User: A tryptophan near the end of the target's chain offers a broad aromatic surface at this site, beside a loop rich in small and polar residues. The target is a rhodanese domain-containing protein from Naegleria, possibly just one domain of it.

Target: MAKLITKQELSSLLQTNPSHVVLLDVREPSEYTSSDLPAIHSSAHNIPINTLKEAFHLNDTEFKNKYGFEKPKPTDSIVCYCKLGGRAQKATDTLAELGYENVRCFKGSASEWWSN

Starting nanobody: DVQLQESGGGLVQAGGSLRLSCAASGSISRFQVMGWWRQAPGKEREFVARIYNDGVTILADSVKGRFTISIDSAENTLALQMNRLKPEDTAVYYCFAMDFKKYWGQGTQVTVSS

Predicted structure:
């Protein structure tokens, strides 16, 4: 069962301790660079949902070379988001199946983040 | 509310440089993200670069190593330094800022001659 994080909780984390969470944007790259719904925080890393499982089978060196950041350890706190939440839920479930213990889904995703 | 105005566009030879500036009518520190998008005639608008309020930058692959985005706090401006310009960089360049509302500038023409 996927664990959830609210906008308020995520906003608080990102304001106080952004380095304590790995923030994954699982949208397509064109969405990640879009002006409509920009990545919700500068710390967000883009790994599209359809390549996420393959990405996490890479070793640490390959992962860092390909994605530009350290591969998360199974105990690291991870938050996944997308545009509307569906892909983020899949991402959270995928990482949990791979043994990641502290993965949460930001269900409202970029649409909720940037809403008035 | 907030108005964004670009400047610094013009005609330049391939290999040359230009610096674009974007002035805001209010303090730019209020925006979570600012950036530059461009549009060539008959093409879709494309991402060039963005900068978050913590100073982190993201650039499009096509401009990495050639363009630099920055904020000049003293001038209250967003800047785009464009080096080693190519004819393919010819476009109208738009300043963008967002704090839950989106703000666009009017655009400035950059033309790179071969």

How should I read the mutations?

Expert: Every structure and binding effect here is computed, not measured. Numbering runs sequentially along each chain, without an antibody scheme. Each trial mutates the template, the best design so far.

User: What does F100L, in CDR3, do?

Expert: It is predicted to weaken binding. The binder's Phe100 only grazes the target's Trp114 and Asn116, and the leucine variant has no reliable pose. Such light contact does not readily explain the loss.

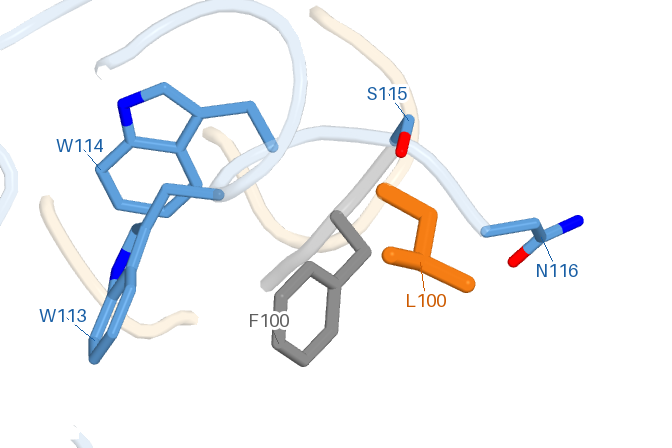
F100L near the target's Trp114 and Asn116, with the old side chain gray, the new one orange and target residues blue. Throughout, dashed lines are the polar contacts of just the one model drawn; the text counts only contacts that most of the models share.

User: And F96L, also in CDR3?

Expert: Predicted affinity is about unchanged, so the template stays. Phe96 rests against the target's Ser35, while leucine makes no consistent contact. That particular contact seems dispensable here.

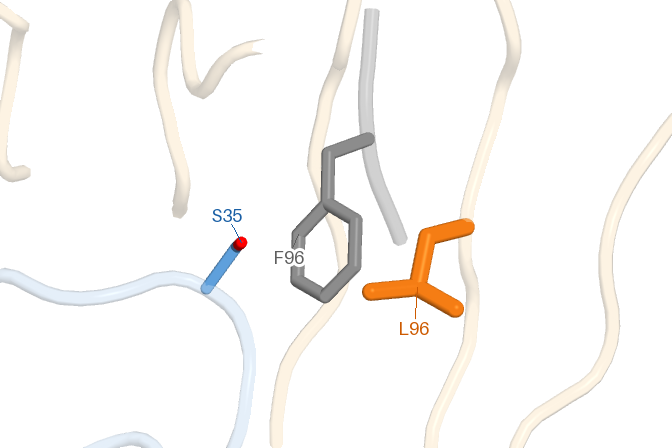
F96L beside the target's Ser35.

User: What about Y52N in CDR2?

Expert: Computed binding goes down. Tyr52 hydrogen-bonds to the backbone of the target's Ala39 and lies against His41 and Ser42. The variant cannot be placed with confidence, but asparagine is probably too small to cover that patch.

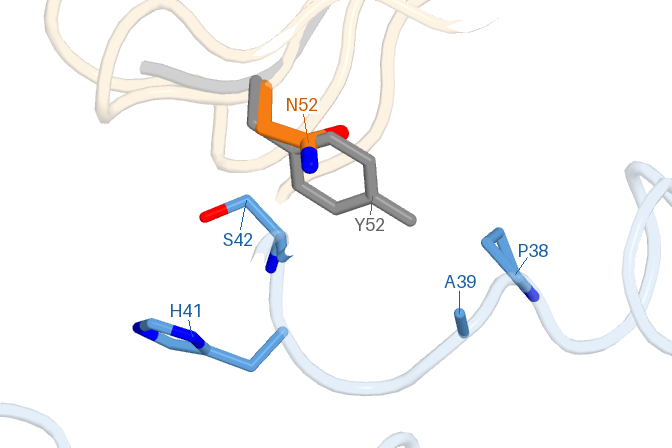
Y52N laid onto the earlier design's pose, near the target's Ala39, His41 and Ser42.

User: How does V33I in CDR1 fare?

Expert: Predicted affinity increases, and this becomes the template. Valine packs against the target's Pro38; isoleucine keeps that contact and also reaches Trp114. Its extra carbon plausibly fills space between two nonpolar rings.

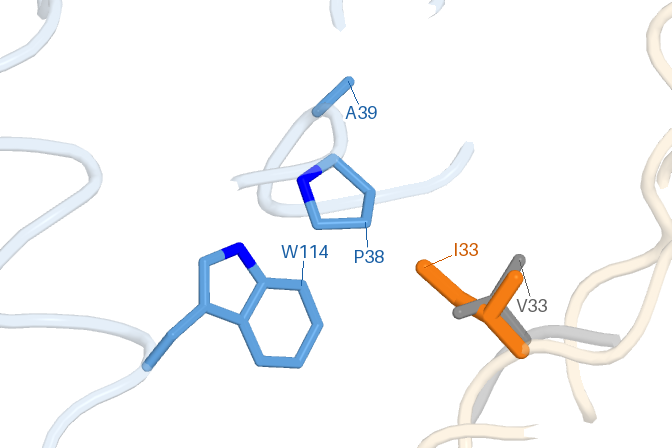
V33I with the target's Pro38 and Trp114.

User: What happens with F96L and K102S together?

Expert: The pair gives a poorer predicted binder, with an uncertain pose. Phe96 contacts the target's Ser35, while Lys102 in CDR3 lies along Asp36, forming a salt bridge and a backbone hydrogen bond. F96L alone was neutral on the earlier template, so the lost charge is the likelier cause, though this trial cannot separate them.

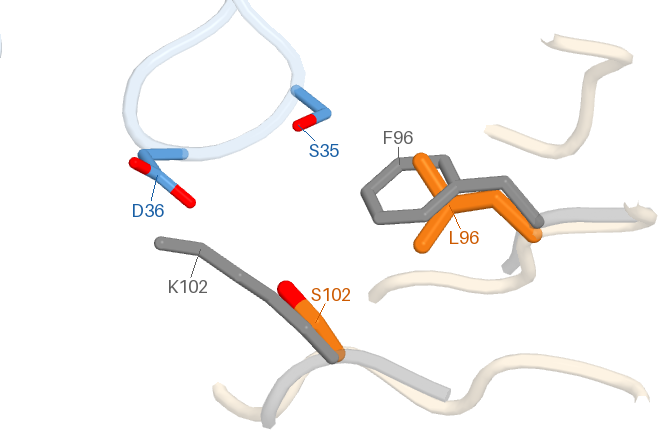
F96L and K102S near the target's Ser35 and Asp36.

User: And Q32H in CDR1 with F100L?

Expert: Predicted affinity decreases. In this template, both Gln32 and Phe100 lean on the target's Trp114. No dependable pose emerges for the variant, and since F100L was already unfavorable alone, histidine's own effect is unknown.

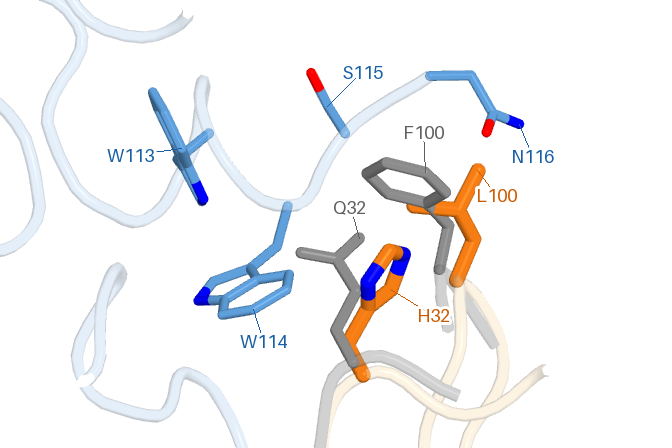
Q32H and F100L around the target's Trp114.

User: What do Y52W and K102M do?

Expert: Together they are predicted to weaken binding greatly, leaving the pose unresolved. Tryptophan may crowd the target's Ala39, His41 and Ser42, where tyrosine fits, and neutral methionine cannot replace lysine's salt bridge to Asp36. Either or both could be responsible.

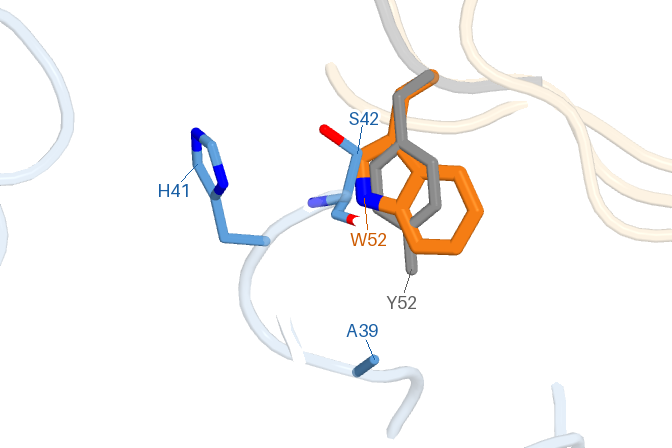
Y52W near the target's Ala39, His41 and Ser42.

User: How about Y52L with F100M?

Expert: Computed binding goes down sharply. The binder gives up two aromatic rings, one against the target's His41 and Ser42, the other against Trp114. Nonpolar character alone may not replace their flat faces, but there is no trustworthy pose and neither mutation is isolated.

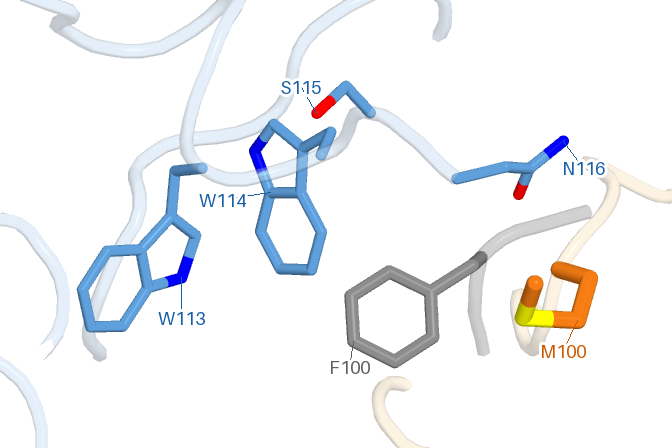
F100M near the target's Trp114.

User: And Y52T by itself?

Expert: Predicted affinity is far lower, and the model settles on no clear pose. Threonine keeps a hydroxyl, but its short side chain probably cannot reach the target's Ala39 backbone or cover His41 as tyrosine does.

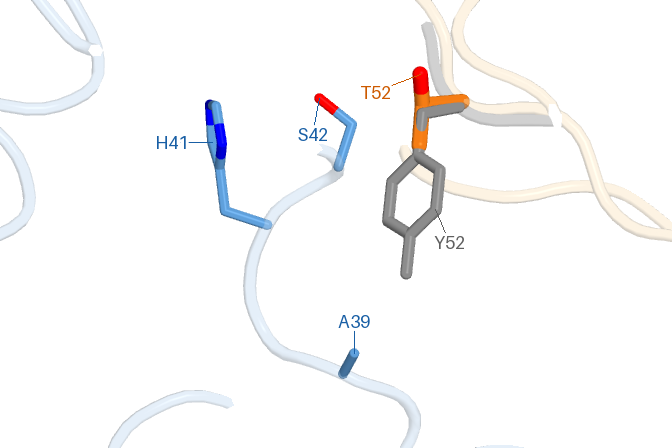
Y52T laid onto the earlier design's pose, near the target's Ala39, His41 and Ser42.

User: What does D54I in CDR2 do?

Expert: It makes a much poorer predicted binder. Asp54 hydrogen-bonds to the target's Ser42, which an isoleucine side chain cannot do. The new pose is uncertain, but this spot appears to need a polar partner.

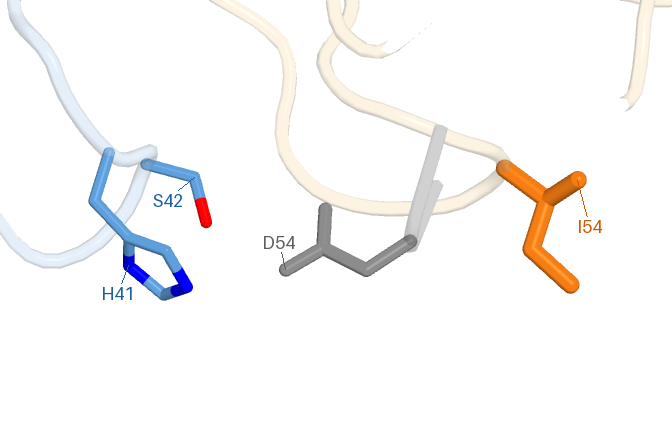
D54I beside the target's His41 and Ser42.

User: What about Y52F with K102R?

Expert: Computed binding goes up, and both mutations enter the template. Phe52 loses the hydrogen bond to the target's Ala39 but packs against it, His41 and Ser42. Arg102 keeps lysine's contacts with Asp36 and adds a hydrogen bond to the Ser35 backbone, as its branched, charged tip allows. That could explain the gain, though neither mutation is tested alone.

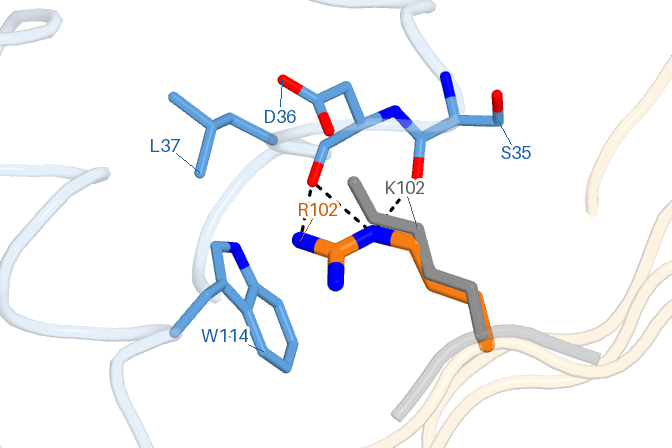
K102R with the target's Ser35, Asp36 and Leu37.

User: And I58N in CDR2?

Expert: It is predicted to strengthen binding greatly and is carried forward. Ile58 only brushes the target's Tyr32 and Thr33, and asparagine just brushes Tyr32. A polar residue may suit this edge better, but the contacts do not explain so large a gain.

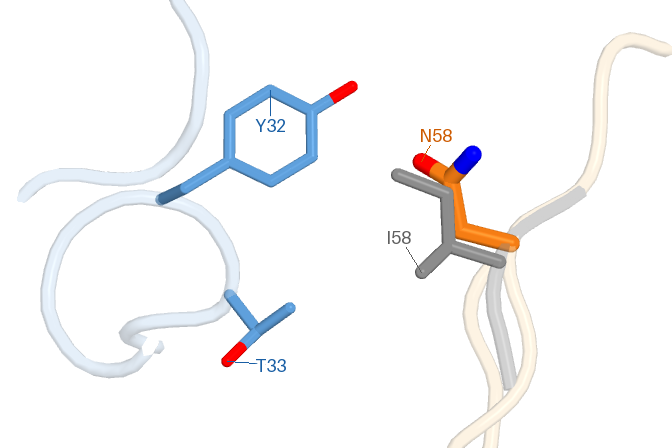
I58N near the target's Tyr32 and Thr33.

User: How does F52S fare?

Expert: Predicted affinity decreases steeply. In this template Phe52 covers the target's His41 and Ser42. Serine probably leaves them largely bare, though the variant has no reliable pose to show it.

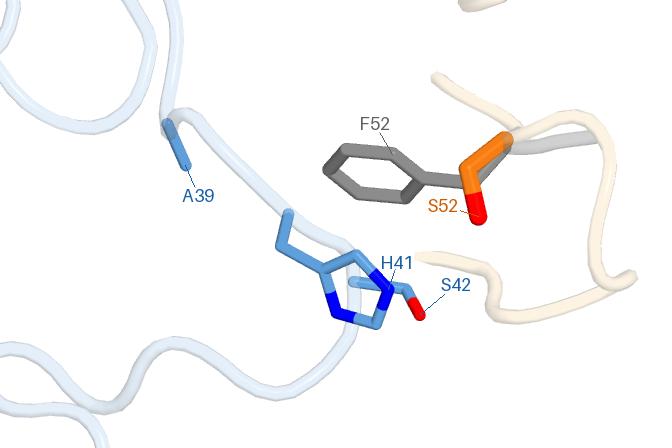
F52S laid onto the earlier design's pose, near the target's His41 and Ser42.

User: And F52L?

Expert: This is a far poorer predicted binder, again without a secure placement. Leucine is nonpolar like phenylalanine, so the result suggests that the target's His41 and Ser42 favor the shape and reach of a flat ring.

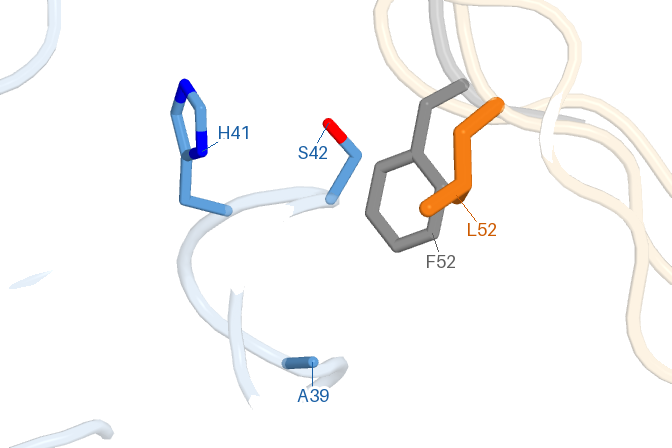
F52L near the target's His41 and Ser42.

User: What happens with V56T in CDR2 plus F100L?

Expert: Computed binding holds about level, and neither is kept. Threonine, similar in shape to valine, preserves the packing on the target's Ser42. At position 100, a faint contact with Trp114 gives way to one with Asn116. The earlier cost of F100L may depend on the template, or V56T may offset it.

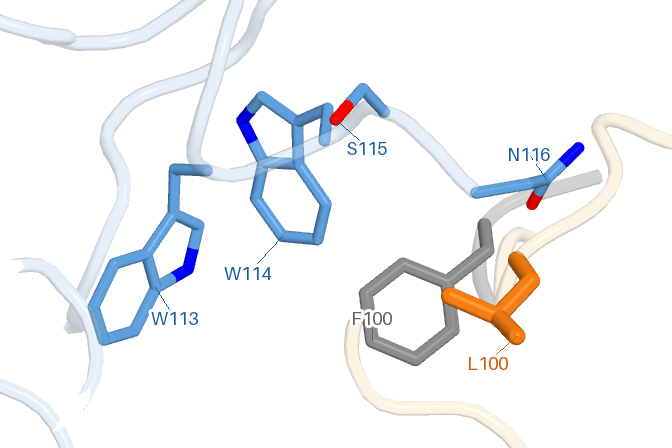
F100L near the target's Trp114 and Asn116.

User: What does R102S do?

Expert: Predicted affinity is lower. Arginine's salt bridge to the target's Asp36 and its hydrogen bonds to the Ser35 and Asp36 backbone disappear, and serine makes no lasting contact. This single mutation supports the value of a long, positive side chain here.

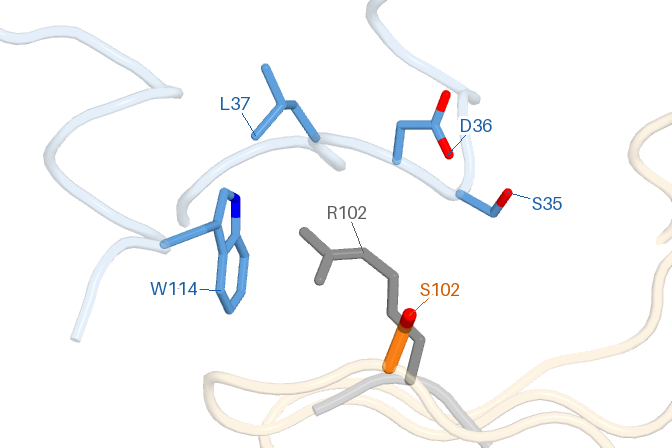
R102S near the target's Ser35 and Asp36.

User: And F96Y with R102M?

Expert: The combination is predicted to weaken binding severely, and its pose is undetermined. Tyrosine adds a hydroxyl to the ring that meets the target's Ser35, while methionine removes the charge facing Asp36. Losing the salt bridge probably contributes, but tyrosine may also fit badly.

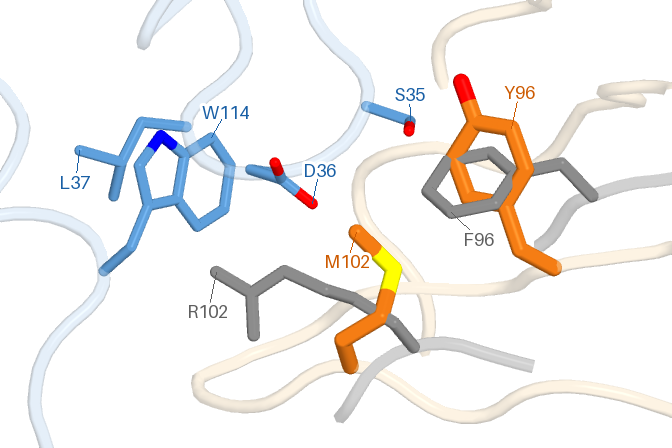
F96Y and R102M near the target's Ser35 and Asp36.

User: What about F96M?

Expert: Computed binding goes down by a wide margin. Yet methionine still packs against the target's Ser35, as phenylalanine does, and the binder's Arg102 gains packing there too. The contacts do not account for the loss, especially as leucine was tolerated in the starting design.

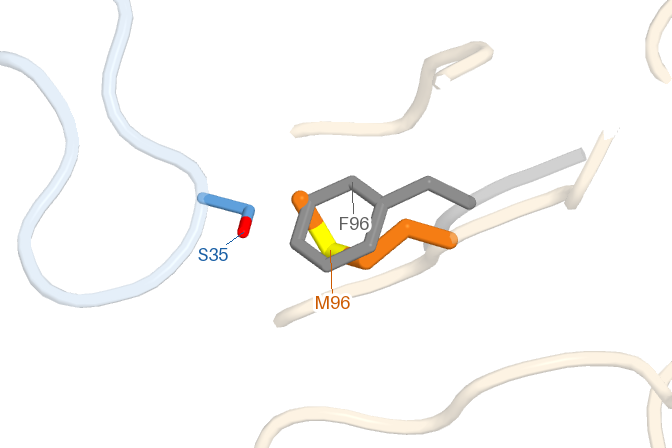
F96M beside the target's Ser35.

User: Which design comes out best?

Expert: The one carrying V33I, Y52F, I58N and K102R. Its predicted affinity is far higher than the starting nanobody's, and its interface is modelled with confidence.

Final sequence: DVQLQESGGGLVQAGGSLRLSCAASGSISRFQIMGWWRQAPGKEREFVARIFNDGVTNLADSVKGRFTISIDSAENTLALQMNRLKPEDTAVYYCFAMDFKRYWGQGTQVTVSS

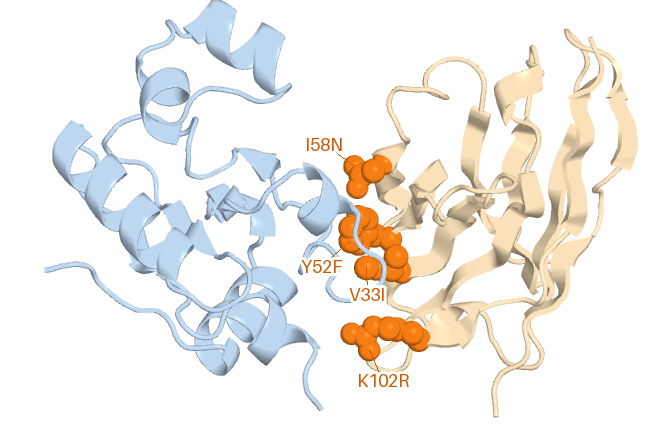
The whole final complex, with the target pale blue, the binder pale orange and the side chains that differ from the start as orange spheres.

User: So what does this target want from a binder?

Expert: The predictions favor nonpolar packing on the target's Pro38 and Trp114, supplied by the binder's Ile33 and Met98, with Gln32 alongside. The target's His41 and Ser42 suit a phenylalanine or tyrosine ring at binder position 52, supported by a hydrogen bond from Asp54 and packing from Val56. Its Asp36 calls for a long, positive side chain at 102, where arginine also reaches the Ser35 backbone. At 58, asparagine is favored over isoleucine, for unclear reasons.

The binder's Trp37, Phe96 and Trp104 surround the target's Ser35, Phe47 meets Thr33, and Arg50 hydrogen-bonds to the Tyr32 backbone; of these, only position 96 is varied. The predictions argue against small or aliphatic residues at 52, isoleucine at 54, methionine at 96 and losing the charge at 102, while phenylalanine remains the safer choice at 100.